User: The target is a VOC family protein from Pseudomonadota.

Target sequence: MLSYVTFGVSDLASAREFYASLLSELDARPLLEMDRIIFFGQSMNKPMLAICIPFNKEPAAPGNGTMVAISPGSKELVDALYHKAIALGASCDGAPGQRIPGKFYGAYVRDADGNKIAFSHFG

Starting minibinder: QSPIKAFEELLDKYGKKRVNSANAFGALLHYRRDKENAEKYLKILRQILKLVKLKKKVRERLIKRLRELAKETKNKKVKKQIEEIIKELEAA

Backbone model:
């Protein structure tokens, strides 16, 4: 369904380090690296997350209400990726917890540019 | 949840499994944002360094970041702690 989603970042090298380390926990890696954009994923045939320097050269800013949700595969992995994301420099936007009993477990962080990431498990 | 608690959870539950050199730079980033807790972040850095092996280029980059941080640090006790970590990294 989705090909890729793009986060605007202000420093490509720092963001690369953050996302490469975080997403390696999901067997994702940099797949395509260009001057102002890097695509992360397991393969080009699966959904990817891209980070880019905005074309208009304005400071990167997250869209109001925009969030990318990542499905790590278990509640334990939601917890692990949340803690690792914070330890890599993200800020907390919601600690891990059962959001809807029996149906939805989630955690939320923001990267250095304010981009919102959810780690989600439906169960 | 605070960054200090997140590091404690990561280190206590996962250790070497999910900790790598990128977490060392993350600790310094949080230090820069929250100098009131500087000593706690330096303690966390030392714990990470016990768990990971640093390639030469990564070690040099970490030393550079620590030197930058020492220049930004007014607290003499904390500055001395940073310099001790640098000496340990240079001796490795």
């Amino acid at each position: 369904m989705l090909s890729y989603v793009t986060f605007g970042v202000s420093d490509l090298a720092s963001a690369r380090e953050f996302y490469a380390s975080l997403l390696s926990e999901l067997d994702a890696r940099p797949l395509l690296e260009m001057d102002r954009i890097i695509f992360f994923g397991q393969s080009m045939n699966k959904p990817m997350l891209a980070i880019c320097i905005p074309f208009n050269k304005e400071p990167a800013a997250p869209g109001n209400g925009t969030m990318v949700a990542i499905s790590p595969g278990s509640k334990e992995l939601v917890d692990a990726l949340y803690h690792k994301a914070i330890a890599l420099g993200a800020s907390c936007d919601g600690a891990p917890g059962q959001r809807i009993p029996g149906k939805f477990y989630g955690a939320y962080v923001r990267d250095a540019d304010g981009n919102k990431i959810a780690f989600s498990h439906f169960g | 949840q605070s960054p200090i608690k997140a590091f404690e959870e990561l280190l206590d539950k996962y250790g070497k499994k999910r900790v790598n050199s990128a977490n060392a730079f993350g600790a310094l980033l949080h230090y820069r944002r929250d100098k009131e807790n500087a000593e706690k972040y330096l303690k966390i850095l030392r714990q990470i360094l016990k768990l990971v092996k640093l390639k030469k280029k990564v070690r040099e980059r970490l030393i550079k970041r620590l030197r930058e941080l020492a220049k930004e640090t007014k607290n003499k006790k904390v500055k001395k702690q940073i310099e001790e970590i640098i000496k340990e990294l240079e001796a490795a």

Every structure and binding effect here is computed rather than measured, so each is at best a plausible estimate.

The first mutant carries Phe7→Tyr, Arg18→His and Asn20→Ser. In the starting binder, Phe7 rests on target Ala87, and Asn20 hydrogen-bonds to target Ser21. Arg18 touches target Ala80, forms a salt bridge with target Glu25 and has a backbone hydrogen bond with target Lys84. What happens?

Reply: The result is a large predicted loss, with no reliable placement on the target. No single change can be blamed, and the starting design remains the parent.

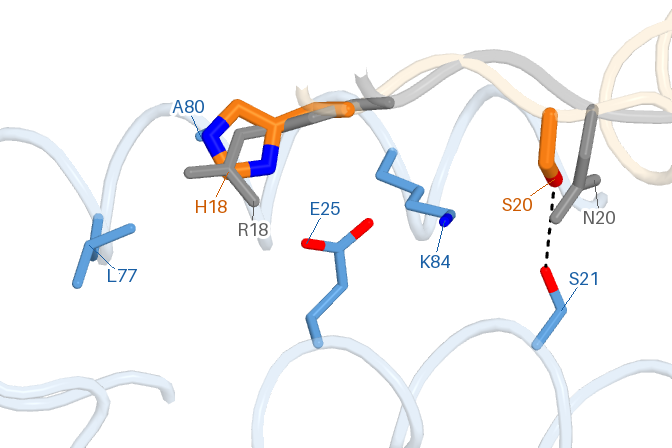
Binder changes Arg18→His and Asn20→Ser are shown with old side chains gray, new ones orange, and target residues including Ser21, Glu25 and Lys84 blue. The close-ups each come from a single predicted structure, whose polar contacts are dashed; the text follows the consensus of the predictions, so the two can differ.

User: What about Gln1→Phe? This terminal glutamine touches target Tyr82 and hydrogen-bonds to target His83.

Reply: It is expected to hurt, so the parent stays. The ring lies against target Tyr82, Ile86 and Cys92, but the hydrogen bond disappears and binder Pro3 loses contact with target Ile86. The new packing probably fails to repay those losses.

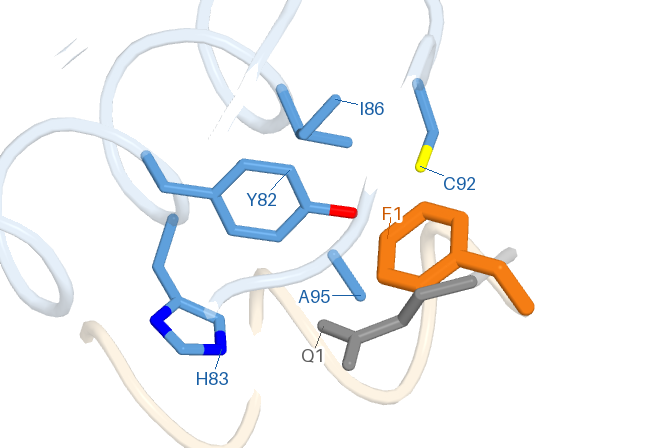
Gln1→Phe is shown with target Tyr82, His83, Ile86 and Cys92.

User: And Ala6→Ser, in the binder's first helix? The alanine sits against target His83 and Ile86.

Reply: This is a predicted gain, and the mutant becomes the parent. Serine keeps both contacts and hydrogen-bonds to target His83, while binder Gln1 gives up its own bond to that residue. A small hydroxyl held on a helix may be a steadier partner than a flexible terminus.

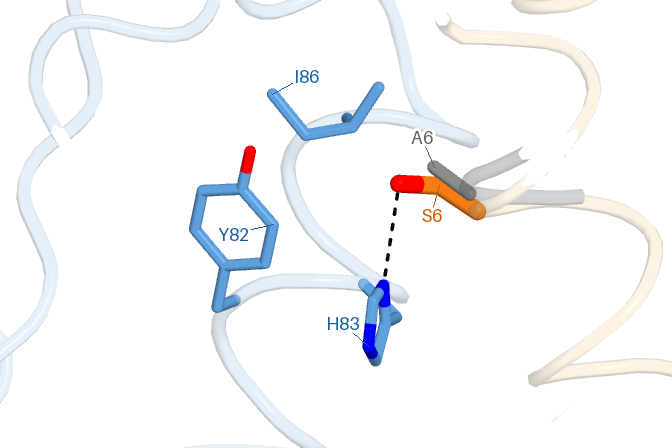
Ala6→Ser is shown beside target Tyr82, His83 and Ile86.

User: How do Gln1→Trp, Arg33→Leu and Arg61→Asn fare together? Gln1 now touches target Ala95. Arg33, in the second helix, hydrogen-bonds to the backbone of target Gly89, and Arg61, in the fourth, forms a salt bridge with target Glu17.

Reply: The mutant is predicted to bind far more weakly and is dropped. It has no convincing bound arrangement. Losing the arginines' polar links could explain that, though the tryptophan may contribute.

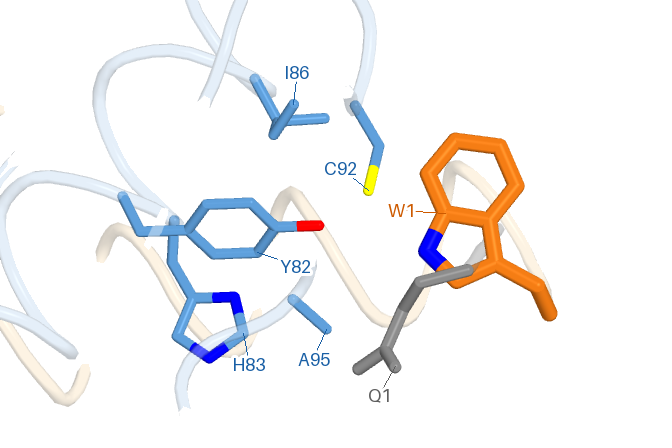
Gln1→Trp is overlaid on the parent's pose near target Tyr82, Cys92 and Ala95.

User: What does Asn23→Leu do? This second-helix asparagine hydrogen-bonds to the backbone of target Ala87.

Reply: It is predicted to boost binding and joins Ser6 in the parent. Leucine nestles against target Ala87 and Leu88, and binder Leu10 gains contact with target His83. Binder Arg18 loses its backbone bond with target Lys84, and binder His30 its contact with target Gly89. Covering a nonpolar patch seems to outweigh what is given up.

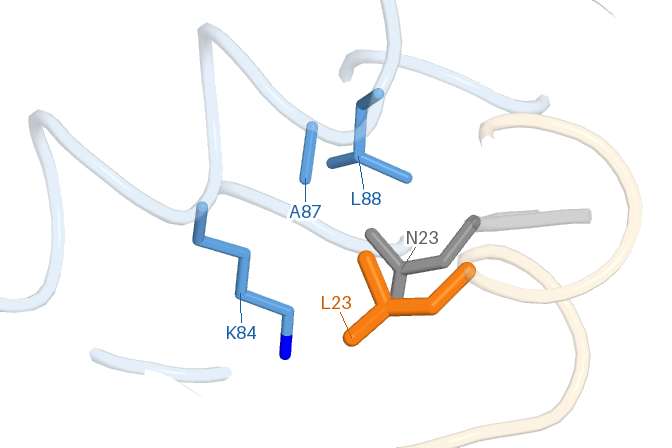
Asn23→Leu is shown with target Lys84, Ala87 and Leu88.

User: Consider Pro3→Met, Phe7→Gly and Glu9→Gln, all in the first helix. The old residues touch target Ile86, Ala87 and His83, respectively.

Reply: Together they are expected to hurt badly, and the parent stands. No trustworthy complex emerges. Glycine removes the ring and may loosen the helix, but its effect cannot be separated from the others.

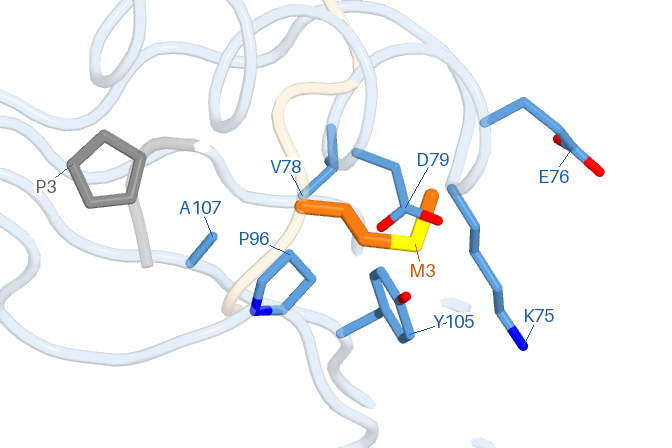
Pro3→Met is overlaid on the parent's pose, with target residues including Asp79, Pro96 and Tyr105.

User: What about Val78→Ala, in the binder's fifth helix? The valine has no lasting contact with the target.

Reply: Predicted binding is essentially unchanged, and the parent keeps valine. Alanine makes no consistent contact either, which probably explains the indifference.

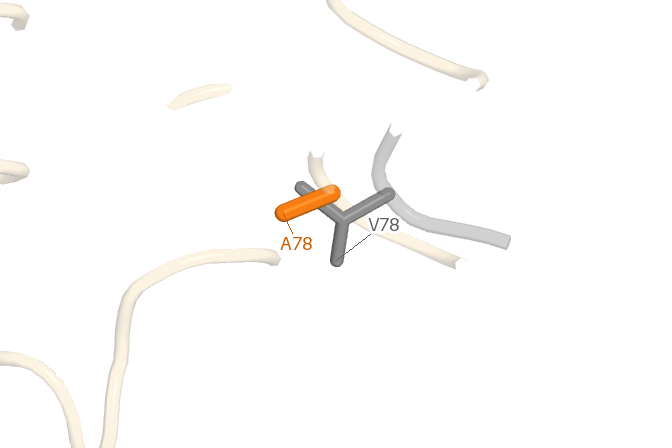
Val78→Ala is shown with no target residue near enough to draw.

User: And Phe7→Tyr alone, where the ring meets target Ala87?

Reply: It is predicted to diminish binding sharply, so phenylalanine stays. The binder can no longer be placed with confidence. Since only a hydroxyl is added, the site may be too tight or too nonpolar for it. This change could by itself account for the first mutant's result.

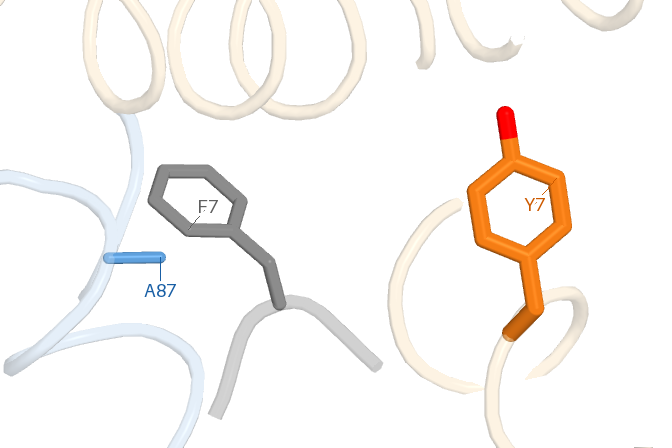
Phe7→Tyr is overlaid on the parent's pose beside target Ala87.

User: What follows from His30→Leu? This second-helix histidine hydrogen-bonds to the backbone of target Ile86.

Reply: A large predicted loss follows, and the change is discarded. No dependable pose remains to inspect, but leucine's side chain cannot make that bond. The backbone at the end of this target helix probably needs a polar partner.

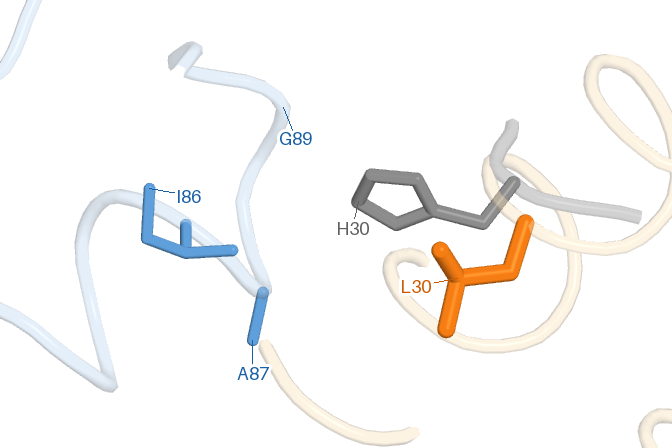
His30→Leu is overlaid on the parent's pose near target Ile86, Ala87 and Gly89.

User: How about Gly26→Met, in the same binder helix? The glycine only grazes target Ala87.

Reply: This mutant is predicted to bind much more weakly, so glycine is retained. Its position on the target is uncertain. Having no side chain here likely lets the helices approach closely, whereas methionine would crowd them.

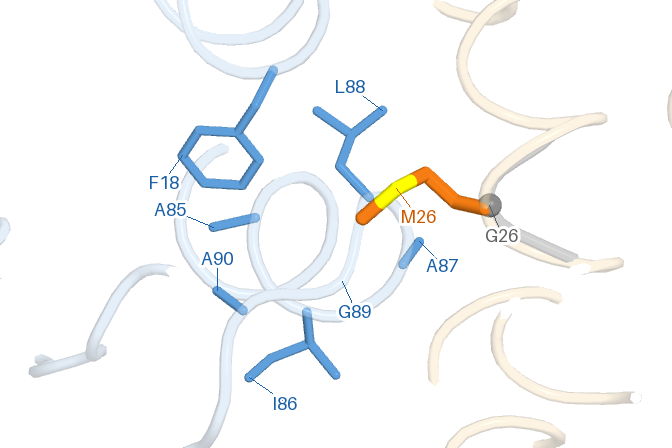
Gly26→Met is overlaid on the parent's pose among target residues including Ala87, Leu88 and Gly89.

User: What if Phe7→Lys replaces the ring that touches target Ala87?

Reply: That is expected to hurt greatly and is not kept. No credible binding arrangement appears. As with tyrosine, a polar group may be entering a snug, nonpolar site.

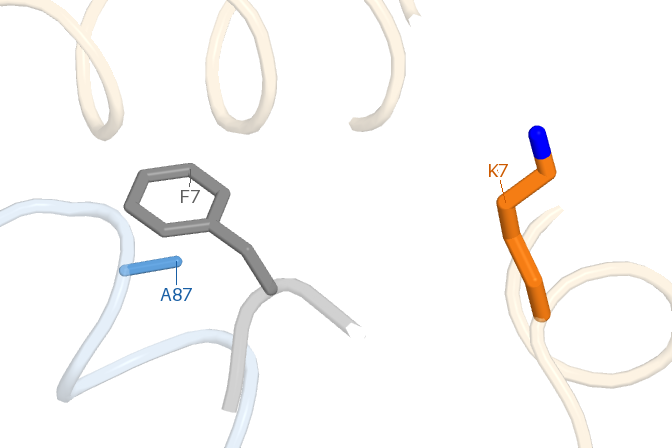
Phe7→Lys is overlaid on the parent's pose next to target Ala87.

User: Take Leu23→Gln, Phe25→Tyr and His30→Asn, in the second helix. Leu23 contacts target Ala87 and Leu88, Phe25 has no persistent target partner, and His30 bonds to the backbone of target Ile86.

Reply: The predicted loss is large, and the parent is unchanged. The complex is too uncertain to assign contacts. Glutamine may spoil the nonpolar packing, and asparagine may not reach the backbone, but neither effect is isolated.

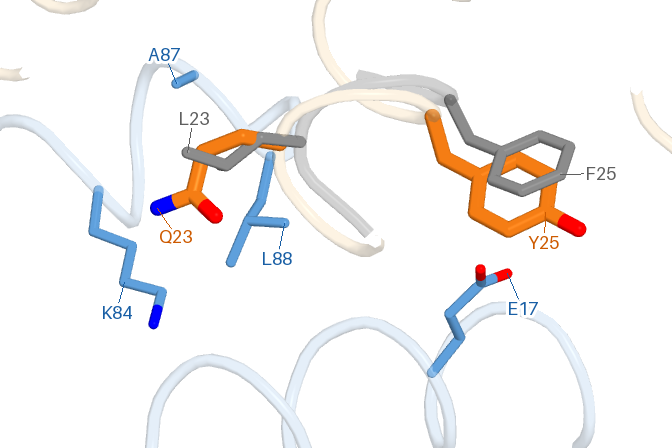
Leu23→Gln and Phe25→Tyr are overlaid on the parent's pose with target Glu17, Lys84, Ala87 and Leu88.

User: What about Phe7→Trp, Arg18→Met and Arg33→Phe? Phe7 meets target Ala87, Arg18 touches target Ala80 and pairs with target Glu25, and Arg33 bonds to the backbone of target Gly89.

Reply: The combination is predicted to diminish binding severely and is set aside. It finds no well-defined position. Tryptophan may be too bulky, and phenylalanine cannot replace Arg33's hydrogen bond, though each change's share is unknown.

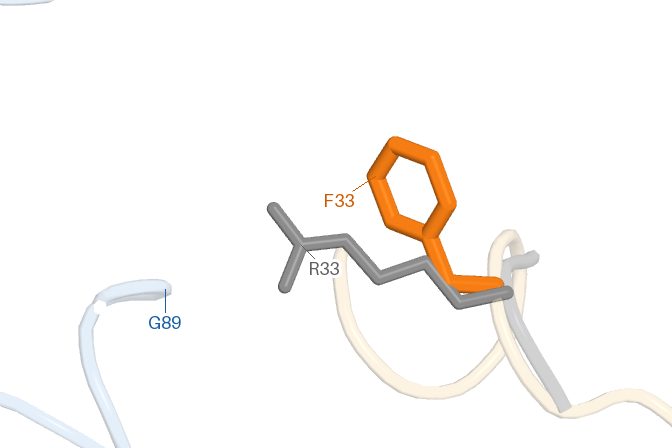
Arg33→Phe is overlaid on the parent's pose beside target Gly89.

User: And Ser6→Phe, Glu9→Leu and Arg61→Met? Ser6 bonds to target His83 and touches target Ile86, Glu9 leans on that same histidine, and Arg61 pairs with target Glu17.

Reply: This mutant is predicted to bind far more weakly, so the parent stays. No reliable interface forms. Crowding at binder position 6 and the loss of a hydrogen bond and a salt bridge are all possible causes.

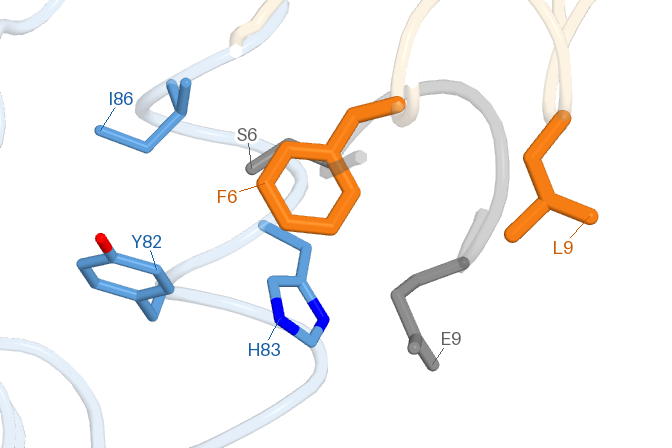
Ser6→Phe and Glu9→Leu are shown with target Tyr82, His83 and Ile86.

User: How do Glu9→Met, Arg18→Tyr and Val19→Ile fare? Glu9 touches target His83. In the binder's loop, Arg18 contacts target Ala80 and forms its salt bridge with target Glu25, while Val19 has no stable target contact.

Reply: They are expected to help, and all three enter the parent. Met9 still touches target His83, Tyr18 lies against target Glu25 and Ala80 without the salt bridge, and Ile19 makes no regular contact. The contacts do not explain the gain. Less polar side chains may fit better, but none can be credited individually.

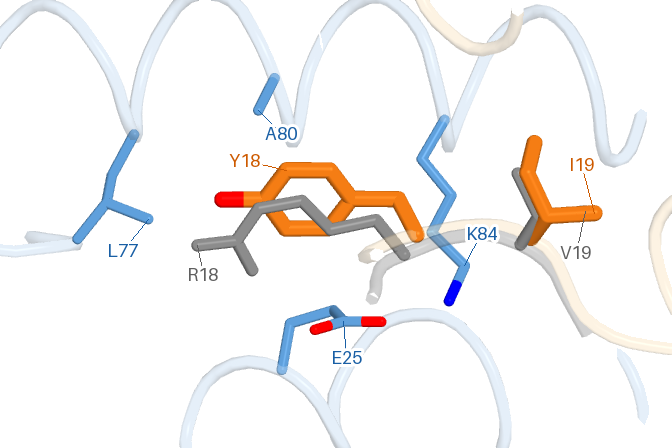
Arg18→Tyr and Val19→Ile are shown with target Glu25, Leu77, Ala80 and Lys84.

User: What does Ala22→Lys do? This second-helix alanine lightly brushes target Ser21 and Leu88.

Reply: It brings a predicted loss, so alanine stays. Lysine makes fuller contact with target Ser21 but gains no salt bridge. Confining a long, charged side chain without a partner may cost more than that contact returns.

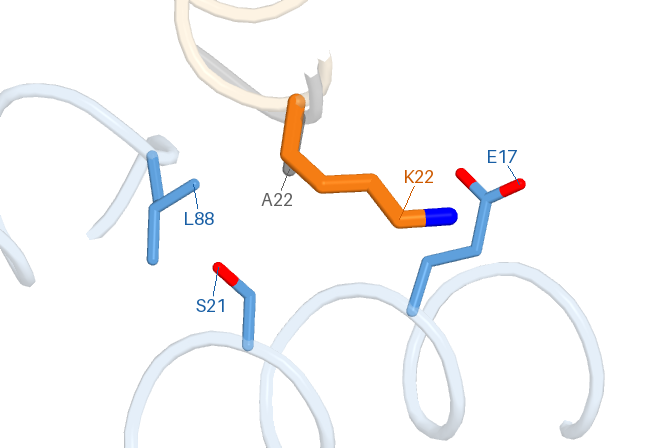
Ala22→Lys is shown with target Glu17, Ser21 and Leu88.

User: Which design comes out best overall?

Reply: The one carrying Ala6→Ser, Glu9→Met, Arg18→Tyr, Val19→Ile and Asn23→Leu. It is predicted to bind far more tightly than the starting design, with a confidently modelled interface.

Its sequence: QSPIKSFEMLLDKYGKKYINSALAFGALLHYRRDKENAEKYLKILRQILKLVKLKKKVRERLIKRLRELAKETKNKKVKKQIEEIIKELEAA

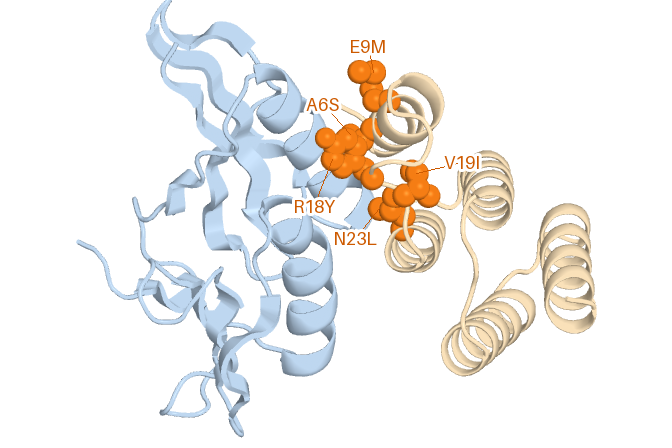
The whole final complex is shown with the target pale blue, the binder pale orange and the changed side chains as orange spheres.

User: What does this target want from a binder?

Reply: The predictions favor close, largely nonpolar packing along the target helix from Ala80 to Leu88. The binder supplies it with Pro3, Phe7, Met9, Leu10, Tyr14, Tyr18 and Leu23, with leucine preferred to asparagine at position 23.

Around that patch, they favor well-placed polar groups: a small hydroxyl at binder position 6 for target His83, and binder His30 for the backbone of target Ile86. Binder Asn20, Arg33 and Arg61 keep their links to target Ser21, Gly89 and Glu17, respectively, although none is changed alone. The salt bridge to target Glu25 appears dispensable.

On the binder, the predictions argue against polar or charged replacements for Phe7, bulk at Gly26, a nonpolar substitute for His30, lysine at position 22 and phenylalanine at position 1.